Antibody substitutions against a DUF4224 domain-containing protein

The target is a DUF4224 domain-containing protein from Planctomycetia.

Target sequence: MARPTHDKPISPDERQLAERLGFVTGKWYWIRRSDGSLSPHLFHRIEVDAQGNYVGQFFVGSFLRRFPLSAAVGEATMPRKR

Starting antibody Fv, numbered sequentially along each chain: VH: QVQLQESGPGLVAPSQSLSITCTVSGFSLTSYNVNWVRQPPGKGLEWLGMIAFSGKLYYNSALKSRLSISKDNSKSQVFLKMNSLHTDDTARYYCARTRTDYIKYWGQGTTVTVSS VL: DIVLTQSPASLSASVGETVTITCRASGNLDDDLAWYQQKQGKSPQLLVYYASDLADGVPSRFSGSGSGTQYSLKINSLQPDDFGSYYCQHLGDDQVTFGGGTKLEIK

Folding the sequences together gives this model.
Amino acid sequence: MARPTHDKPISPDERQLAERLGFVTGKWYWIRRSDGSLSPHLFHRIEVDAQGNYVGQFFVGSFLRRFPLSAAVGEATMPRKR
Amino acid sequence: QVQLQESGPGLVAPSQSLSITCTVSGFSLTSYNVNWVRQPPGKGLEWLGMIAFSGKLYYNSALKSRLSISKDNSKSQVFLKMNSLHTDDTARYYCARTRTDYIKYWGQGTTVTVSS
Amino acid sequence: DIVLTQSPASLSASVGETVTITCRASGNLDDDLAWYQQKQGKSPQLLVYYASDLADGVPSRFSGSGSGTQYSLKINSLQPDDFGSYYCQHLGDDQVTFGGGTKLEIK
């Protein structure tokens, strides 16, 4: 099982893996939250959890937070802020 | 190797201001967030605030009126200022790096005593 | 704002015993909970993140579990080095929140 990679630069291999899984660093995705609502979050990188499953790190404000990849229900196109 | 080191005044009088410097090495302040956490003697951990890699500021809402956090990316330094000190502000003050929603790297902490 | 309530506030146990410390949240955390160990006079050390993931170098006798609003840290076969204080932590939207702590003392 690979160690978490959150402290290392994103390698080309890791980026390529993320793209095969449907995720591009710097793109926005709709995340289904625990209350059933959707919120858009910026994808950062793939992580492997303790069970060996791929999960995604997404920005929530200034923090990276881990979500299961299944919580991402589609790519979001974010309008410019006013 | 990631390191954070706090440097503060040790002893400060009530009603004065506290200034603590966190000097970091092994990472860039443009890539990581730095948090301030304190711990009064014999008590638990209290988050004070954070300066994000972007420069965006977050503060504990209960202390916000007395706190100011800033940084100098080129000097690898983060600064905490707290105004209008009370004896209840006596604590060990930590800076800690995060980019995720958990904190892996902590400084050693510096003890500040607020006493007349 | 999320409030974290740890229990017990203090606990006495002997070397070799198994103990469990709990952290109860005022709302669903979606497993976004970390555990820290703090020995007297030292900085906190990360033990567990995302409810159940062990940090590098942490002995396997530590384990985290739970979901939703209720989380636990279990320490099997207590060692002398395990005595100290334990804190849970959650990140909310704009706030980092710590539990009140659990002091684990030698019986």
């Amino acid at each position: 099982m690979a160690r978490p990679t959150h402290d290392k630069p994103i390698s080309p291999d890791e980026r390529q893996l993320a793209e095969r899984l449907g995720f591009v660093t710097g793109k926005w995705y709709w995340i289904r939250r625990s209350d059933g609502s959707l919120s858009p979050h910026l994808f950062h990188r793939i992580e492997v959890d303790a069970q060996g499953n791929y999960v995604g790190q997404f920005f929530v404000g200034s923090f990276l937070r881990r979500f299961p990849l299944s919580a991402a229900v589609g790519e979001a196109t974010m309008p410019r802020k006013r | 190797q990631v390191q954070l080191q706090e440097s503060g005044p040790g002893l400060v009088a009530p009603s004065q201001s506290l200034s603590i410097t966190c000097t970091v090495s092994g990472f860039s302040l443009t890539s990581y967030n730095v948090n301030w956490v304190r711990q009064p003697p014999g008590k638990g951990l209290e988050w004070l605030g954070m300066i994000a890699f972007s420069g965006k500021l977050y503060y504990n809402s209960a202390l916000k009126s007395r706190l100011s956090i800033s940084k100098d990316n080129s000097k690898s330094q983060v600064f905490l200022k707290m105004n209008s000190l009370h004896t209840d502000d006596t604590a060990r003050y930590y800076c800690a790096r995060t980019r995720t929603d958990y904190i892996k790297y902590w400084g050693q902490g510096t003890t500040v005593t607020v006493s007349s | 704002d999320i409030v974290l309530t740890q229990s017990p506030a203090s606990l006495s146990a002997s070397v070799g015993e198994t103990v469990t410390i709990t952290c109860r949240a005022s709302g669903n955390l979606d497993d976004d909970l970390a555990w820290y160990q703090q020995k007297q006079g030292k900085s906190p050390q990360l033990l567990v993140y995302y409810a159940s993931d062990l940090a590098d170098g942490v002995p396997s006798r530590f384990s985290g579990s739970g979901s939703g609003t209720q989380y636990s840290l279990k320490i099997n076969s207590l060692q002398p080095d395990d005595f100290g204080s334990y804190y849970c932590q959650h990140l909310g939207d704009d706030q980092v929140t710590f539990g009140g702590g659990t002091k684990l003392e030698i019986k």

All structures and outcomes here are computed predictions, untested by experiment.

Does changing light-chain tyrosine 49 to isoleucine, at a framework position that grazes the target's Glu47 and Arg66, sacrifice binding strength?

Yes, predicted strength falls. The variant cannot be placed reliably on the target, so contacts offer no explanation. The ring may support the neighbouring binding loop.

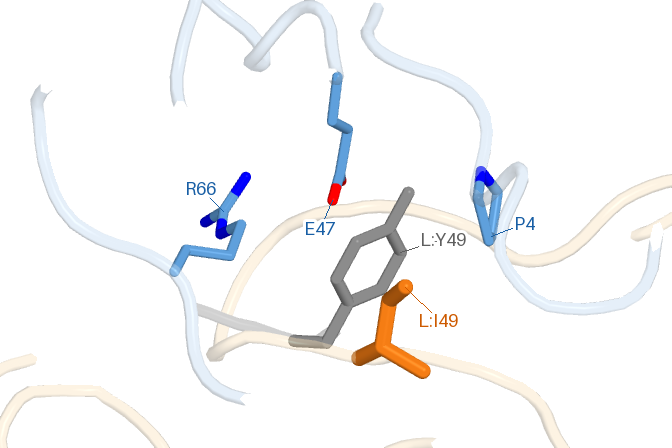
Light-chain tyrosine 49 (gray) to isoleucine (orange), with target Pro4, Glu47 and Arg66 in blue. Only one of the repeated predictions is pictured each time, with dashes for its possible hydrogen bonds; the description keeps to bonds found in a majority of the models.

Light-chain Asp30 hydrogen-bonds to the target's Ser34. Would aspartate 30 to glutamate be worth keeping?

Yes, predicted binding improves greatly, and this becomes the running best. Glu30 forms salt bridges with target Arg33 and Arg65, rests against Ser34 and hydrogen-bonds to its backbone. Light-chain Asn28 trades its hydrogen bond to Ser34 for packing. The extra methylene probably brings the negative charge within reach of the arginines.

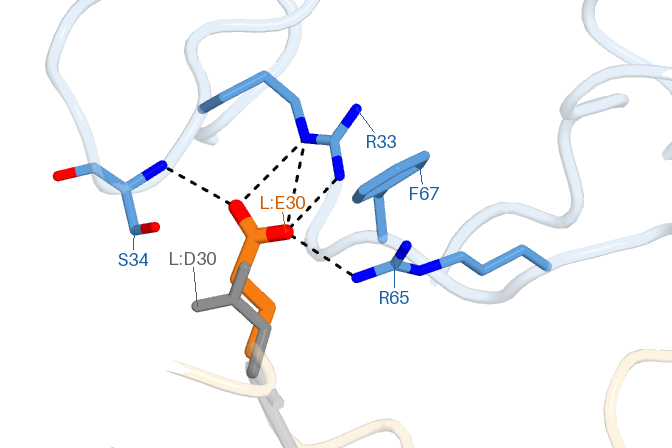
Light-chain aspartate 30 to glutamate, with target Arg33, Ser34, Arg65 and Phe67.

Heavy-chain Asn33 hydrogen-bonds to the backbone of target Ser62. Does the design gain or lose affinity with asparagine 33 to leucine?

It loses a great deal of predicted affinity, and no dependable binding arrangement emerges. Leucine is similar in size, but its side chain cannot hydrogen-bond, which suggests that the amide matters.

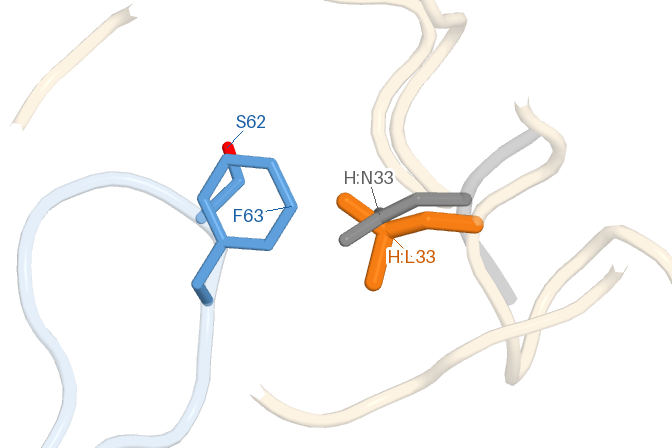
Heavy-chain asparagine 33 to leucine, with target Ser62 and Phe63.

Heavy-chain Tyr32 hydrogen-bonds to the target's Asp7. Does tyrosine 32 to asparagine sacrifice binding strength?

Yes, modelled strength drops. Asn32 makes no lasting contact, probably because it is too short. Heavy-chain Tyr58 also loses its bond to the backbone of target Ser62, and heavy-chain Thr98 comes away from target Phe63.

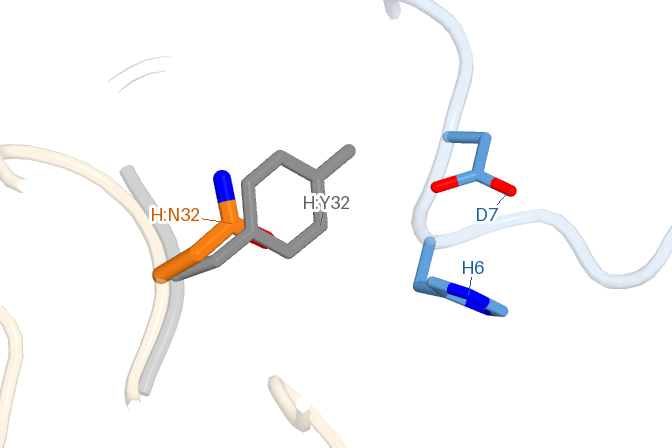
Heavy-chain tyrosine 32 to asparagine, with target His6 and Asp7.

Heavy-chain Phe53 lies against the target's Phe59. If phenylalanine 53 to histidine were adopted, would it be worth keeping?

Not especially; predicted binding barely changes, and phenylalanine stays. His53 only brushes target Ser62, and heavy-chain Thr98 loses its packing with target Phe63. The contact with Phe59 appears to contribute little.

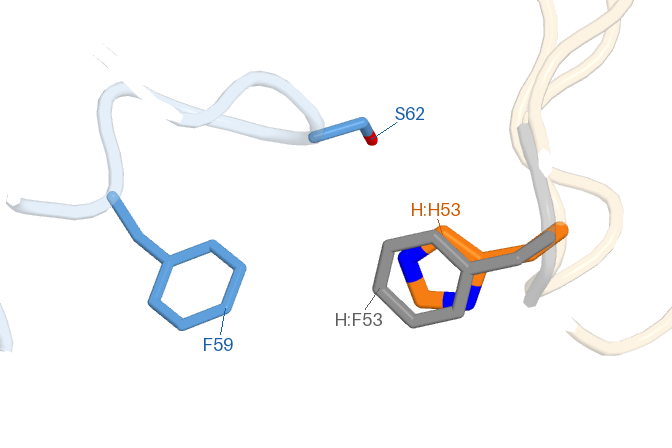
Heavy-chain phenylalanine 53 to histidine, with target Phe59 and Ser62.

Heavy-chain Thr100 sits against target His6, while heavy-chain Asp101 meets target Arg65 and shares a backbone hydrogen bond with Leu64. Is affinity gained or lost with threonine 100 to serine plus aspartate 101 to glycine?

Predicted affinity is gained, and both substitutions enter the running best. The antibody shifts: Ser100 bonds through its backbone to target Gln57, Gly101 only skims Leu64, and heavy-chain Arg99 lets go of Leu64. Light-chain Asp93 gains a salt bridge with target Arg33, light-chain Leu91 packs against Arg65, and heavy-chain Tyr58 reaches target Phe63 as heavy-chain Thr98 leaves it. A less bulky, more flexible loop may allow this new fit, though neither substitution can be credited alone.

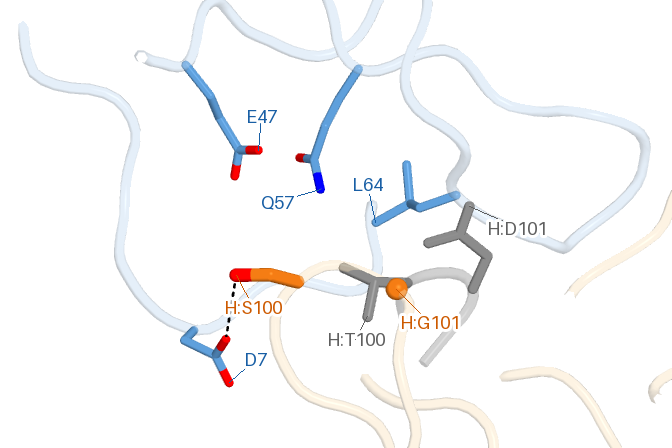
Heavy-chain threonine 100 to serine and aspartate 101 to glycine, the old binder laid onto the new pose, with target Asp7, Glu47, Gln57 and Leu64.

Light-chain Glu30 engages the target's Arg33, Ser34 and Arg65, and light-chain Leu91 nestles against its Phe63 and Arg65. Does glutamate 30 to aspartate, together with leucine 91 to arginine, sacrifice strength?

Yes, predicted strength falls sharply, and the binding position becomes uncertain. The shorter acid undoes an earlier gain, and the new arginine is probably repelled by Arg65, but the trial does not separate these effects.

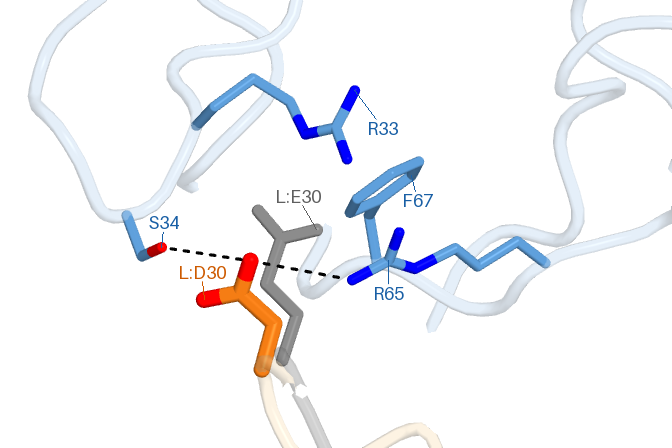
Light-chain glutamate 30 to aspartate, with target Arg33, Ser34, Arg65 and Phe67.

Heavy-chain Thr30 has no consistent contact with the target. Would threonine 30 to glutamine be worth keeping?

Not especially; computed binding is about the same, so threonine remains. Glutamine finds no stable partner either, presumably because this position lies outside the working interface.

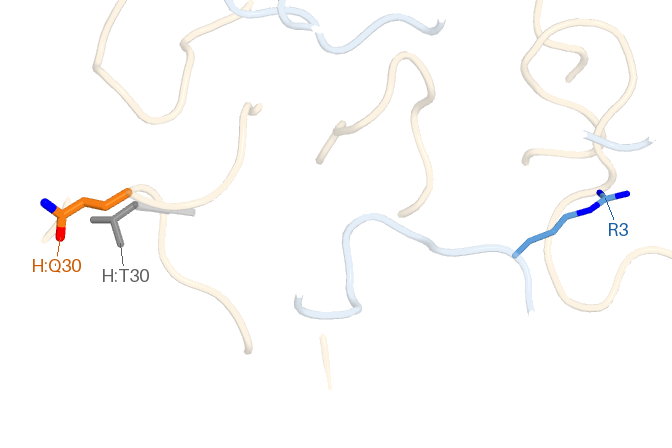
Heavy-chain threonine 30 to glutamine, with target Arg3.

Does changing heavy-chain asparagine 33 to serine, where the amide bonds to the backbone of target Ser62, raise or lower affinity?

It lowers predicted affinity greatly and leaves no trustworthy model of the complex. Serine can hydrogen-bond but is shorter. Taken with the leucine trial, this suggests that the position needs both the reach and the polarity of asparagine.

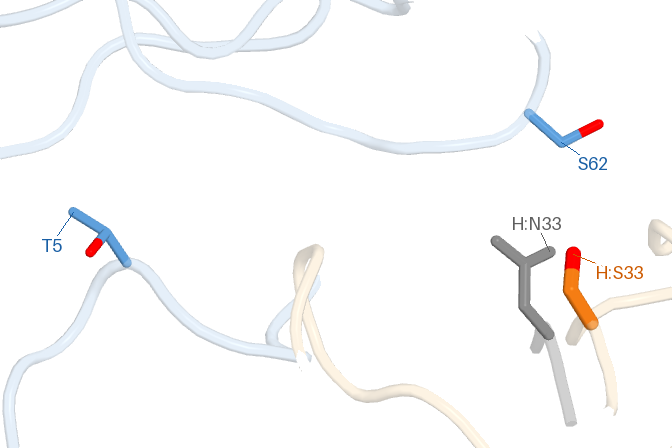
Heavy-chain asparagine 33 to serine, with target Thr5 and Ser62.

Light-chain Asp32 lies against the target's Arg65 and forms a salt bridge with it. Does aspartate 32 to alanine sacrifice binding strength?

No, predicted strength improves, and alanine joins the running best. Ala32 keeps the packing without the salt bridge, and heavy-chain Met50 gains contact with target Ser62. With light-chain Glu30 and Asp93 available to pair with Arg65, a further acid may not repay the cost of shedding its water.

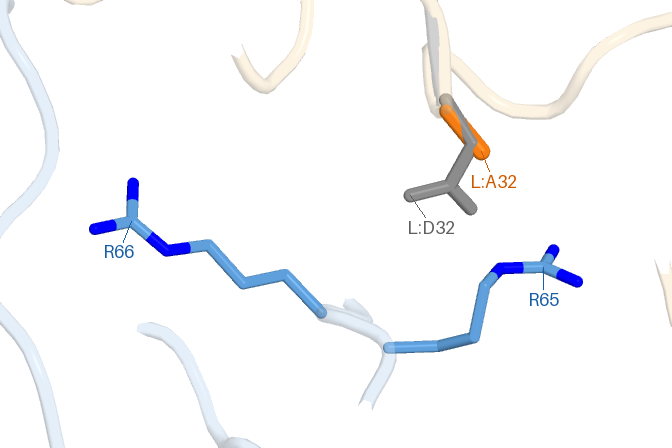
Light-chain aspartate 32 to alanine, with target Arg65 and Arg66.

Heavy-chain Ser100 now only grazes the target's His6, Glu47, Gln57 and Leu64. Would serine 100 to isoleucine be worth adopting?

Not especially; predicted binding hardly moves. Ile100 stays in faint contact with Glu47, Gln57 and Leu64, apparently finding no pocket to fill. Heavy-chain Met50 leaves target Ser62, and light-chain Asp53 comes near the like-charged Glu47.

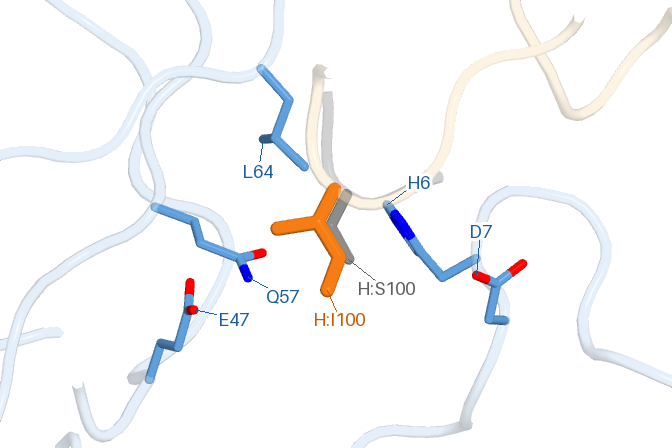
Heavy-chain serine 100 to isoleucine, with target His6, Asp7, Glu47, Gln57 and Leu64.

At that same loosely engaged position, is affinity gained or lost with heavy-chain serine 100 to leucine?

Neither; modelled affinity is conserved, and serine stays. Leu100 packs against target His6, but heavy-chain Arg99 loses its packing with target Asp7, and light-chain Asp53 again approaches target Glu47. These changes may offset one another.

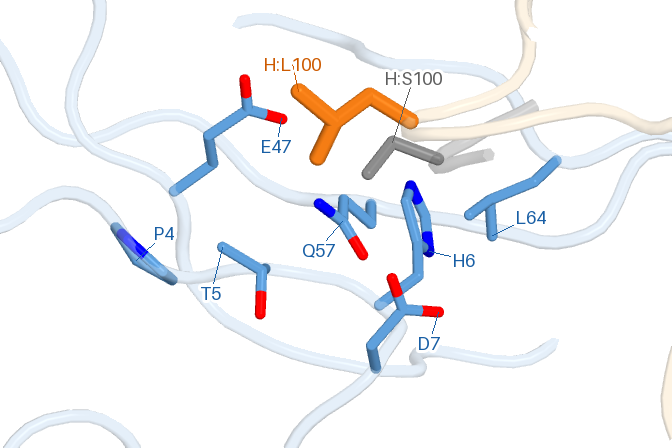
Heavy-chain serine 100 to leucine, with target residues including His6, Asp7, Glu47 and Leu64.

Light-chain Asp94 makes only glancing contact with target Phe63. Does aspartate 94 to valine cost binding strength?

Yes, predicted strength declines. Val94 engages Phe63 no more firmly. Heavy-chain Met50 and Arg99 lose their packing with target Ser62 and Asp7 respectively, although light-chain Glu30 gains a hydrogen bond to target Ser34. The local contacts do not explain the decline; the acid may help attract the target's arginines or shape its own loop.

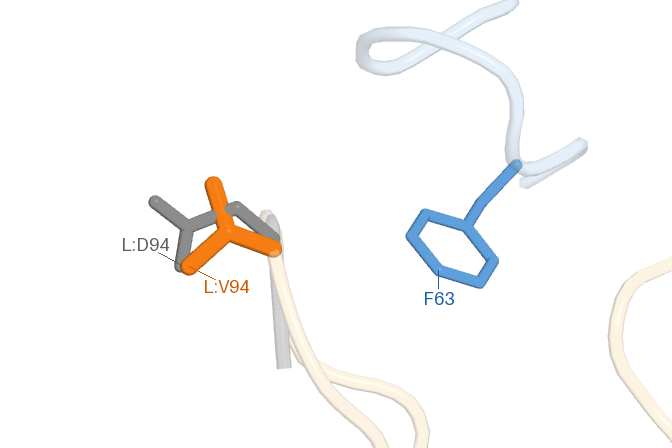
Light-chain aspartate 94 to valine, with target Phe63.

Light-chain Ser52 hydrogen-bonds to the target's Gln51. Would serine 52 to asparagine be worth keeping?

Not especially; expected binding is little changed, and serine is retained. Asn52 merely brushes target Ala50 and Gln51, and heavy-chain Met50 slips off target Ser62. The hydrogen bond seems dispensable.

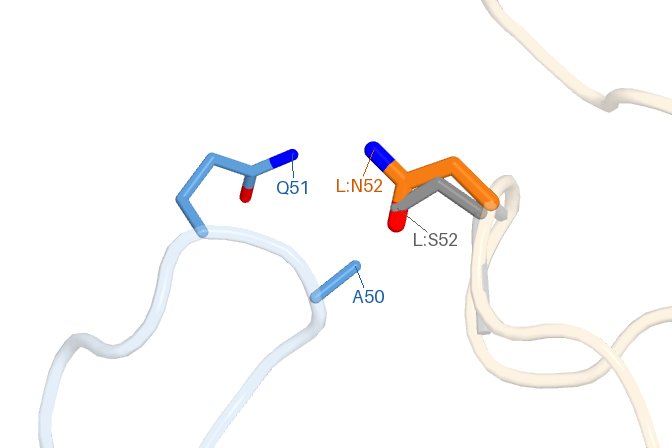
Light-chain serine 52 to asparagine, with target Ala50 and Gln51.

With light-chain Ser52 bonded to target Gln51 and light-chain Asp94 skimming target Phe63, is affinity gained or lost through serine 52 to isoleucine plus aspartate 94 to tryptophan?

Much predicted affinity is lost. Ile52 rests against target Ala50 and Gln51, while Trp94 scarcely meets target Gly61 and Phe63. Light-chain Val96 comes away from Phe63, and heavy-chain Met50 from target Ser62. Removing the acid may hurt, as the valine trial suggests, but each substitution's share is unknown.

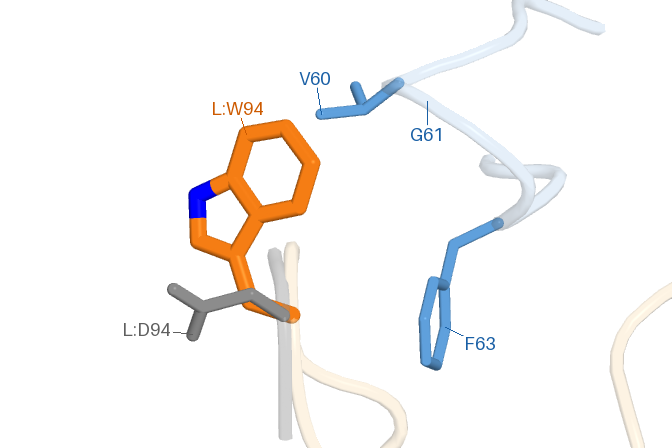
Light-chain aspartate 94 to tryptophan, with target Val60, Gly61 and Phe63.

Light-chain Asp53 forms a salt bridge with target Arg66 and contacts Asp49 and Ala50; light-chain Asp93 pairs with target Arg33 and Arg65 and touches Val60. Does aspartate 53 to tyrosine, together with aspartate 93 to lysine, sacrifice strength?

Yes, predicted strength drops steeply, and the complex cannot be modelled with confidence. Lost salt bridges and a positive charge facing arginines are plausible causes, though neither substitution is tested alone.

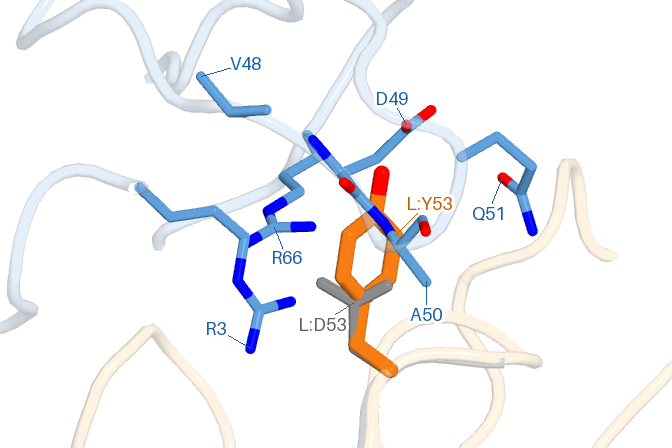
Light-chain aspartate 53 to tyrosine, laid onto the earlier design's pose, with target residues including Asp49, Ala50, Gln51 and Arg66.

The overall best design is predicted to bind far better than the start. It carries light-chain aspartate 30 to glutamate and aspartate 32 to alanine, plus heavy-chain threonine 100 to serine and aspartate 101 to glycine.

Final sequence: VH: QVQLQESGPGLVAPSQSLSITCTVSGFSLTSYNVNWVRQPPGKGLEWLGMIAFSGKLYYNSALKSRLSISKDNSKSQVFLKMNSLHTDDTARYYCARTRSGYIKYWGQGTTVTVSS VL: DIVLTQSPASLSASVGETVTITCRASGNLEDALAWYQQKQGKSPQLLVYYASDLADGVPSRFSGSGSGTQYSLKINSLQPDDFGSYYCQHLGDDQVTFGGGTKLEIK

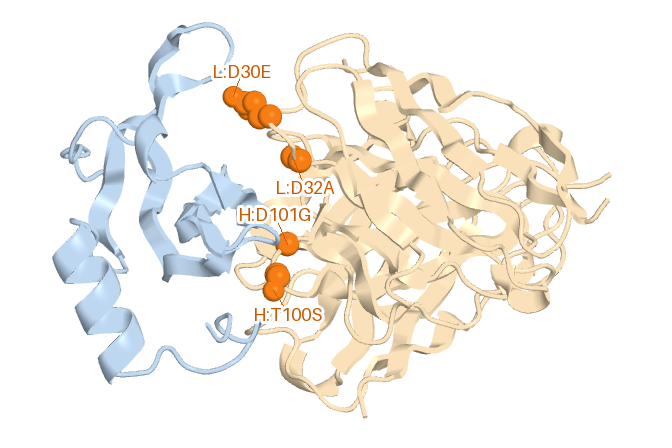
The final complex, with the target pale blue, the binder pale orange and the side chains that differ from the start as orange spheres.

What does this target want from a binder?

The predictions favor well-placed acids facing its arginines: light-chain Glu30 and Asp93 for target Arg33 and Arg65, and light-chain Asp53 for target Arg66. Placement seems to matter more than total charge, since glutamate beats aspartate at light-chain position 30, while alanine beats it at 32. On the heavy chain, Arg97 and Arg99 supply the opposite charge for target Asp7.

At the target's Ser62 and Phe63, the favored design combines hydrogen bonds from heavy-chain Asn33 and Tyr58 with nonpolar packing from heavy-chain Met50 and light-chain Leu91 and Val96. Serine and glycine are favored as a pair at heavy-chain positions 100 and 101, and extra bulk at 100 adds nothing. Heavy-chain positions 30 and 53 and light-chain position 52 tolerate the single substitutions tried.

The predictions argue against replacing heavy-chain Asn33, shrinking heavy-chain Tyr32 or light-chain Tyr49, or making light-chain Asp94 hydrophobic. On the evidence of paired substitutions only, they also disfavor positive charges at light-chain positions 91 and 93, beside the target's arginines.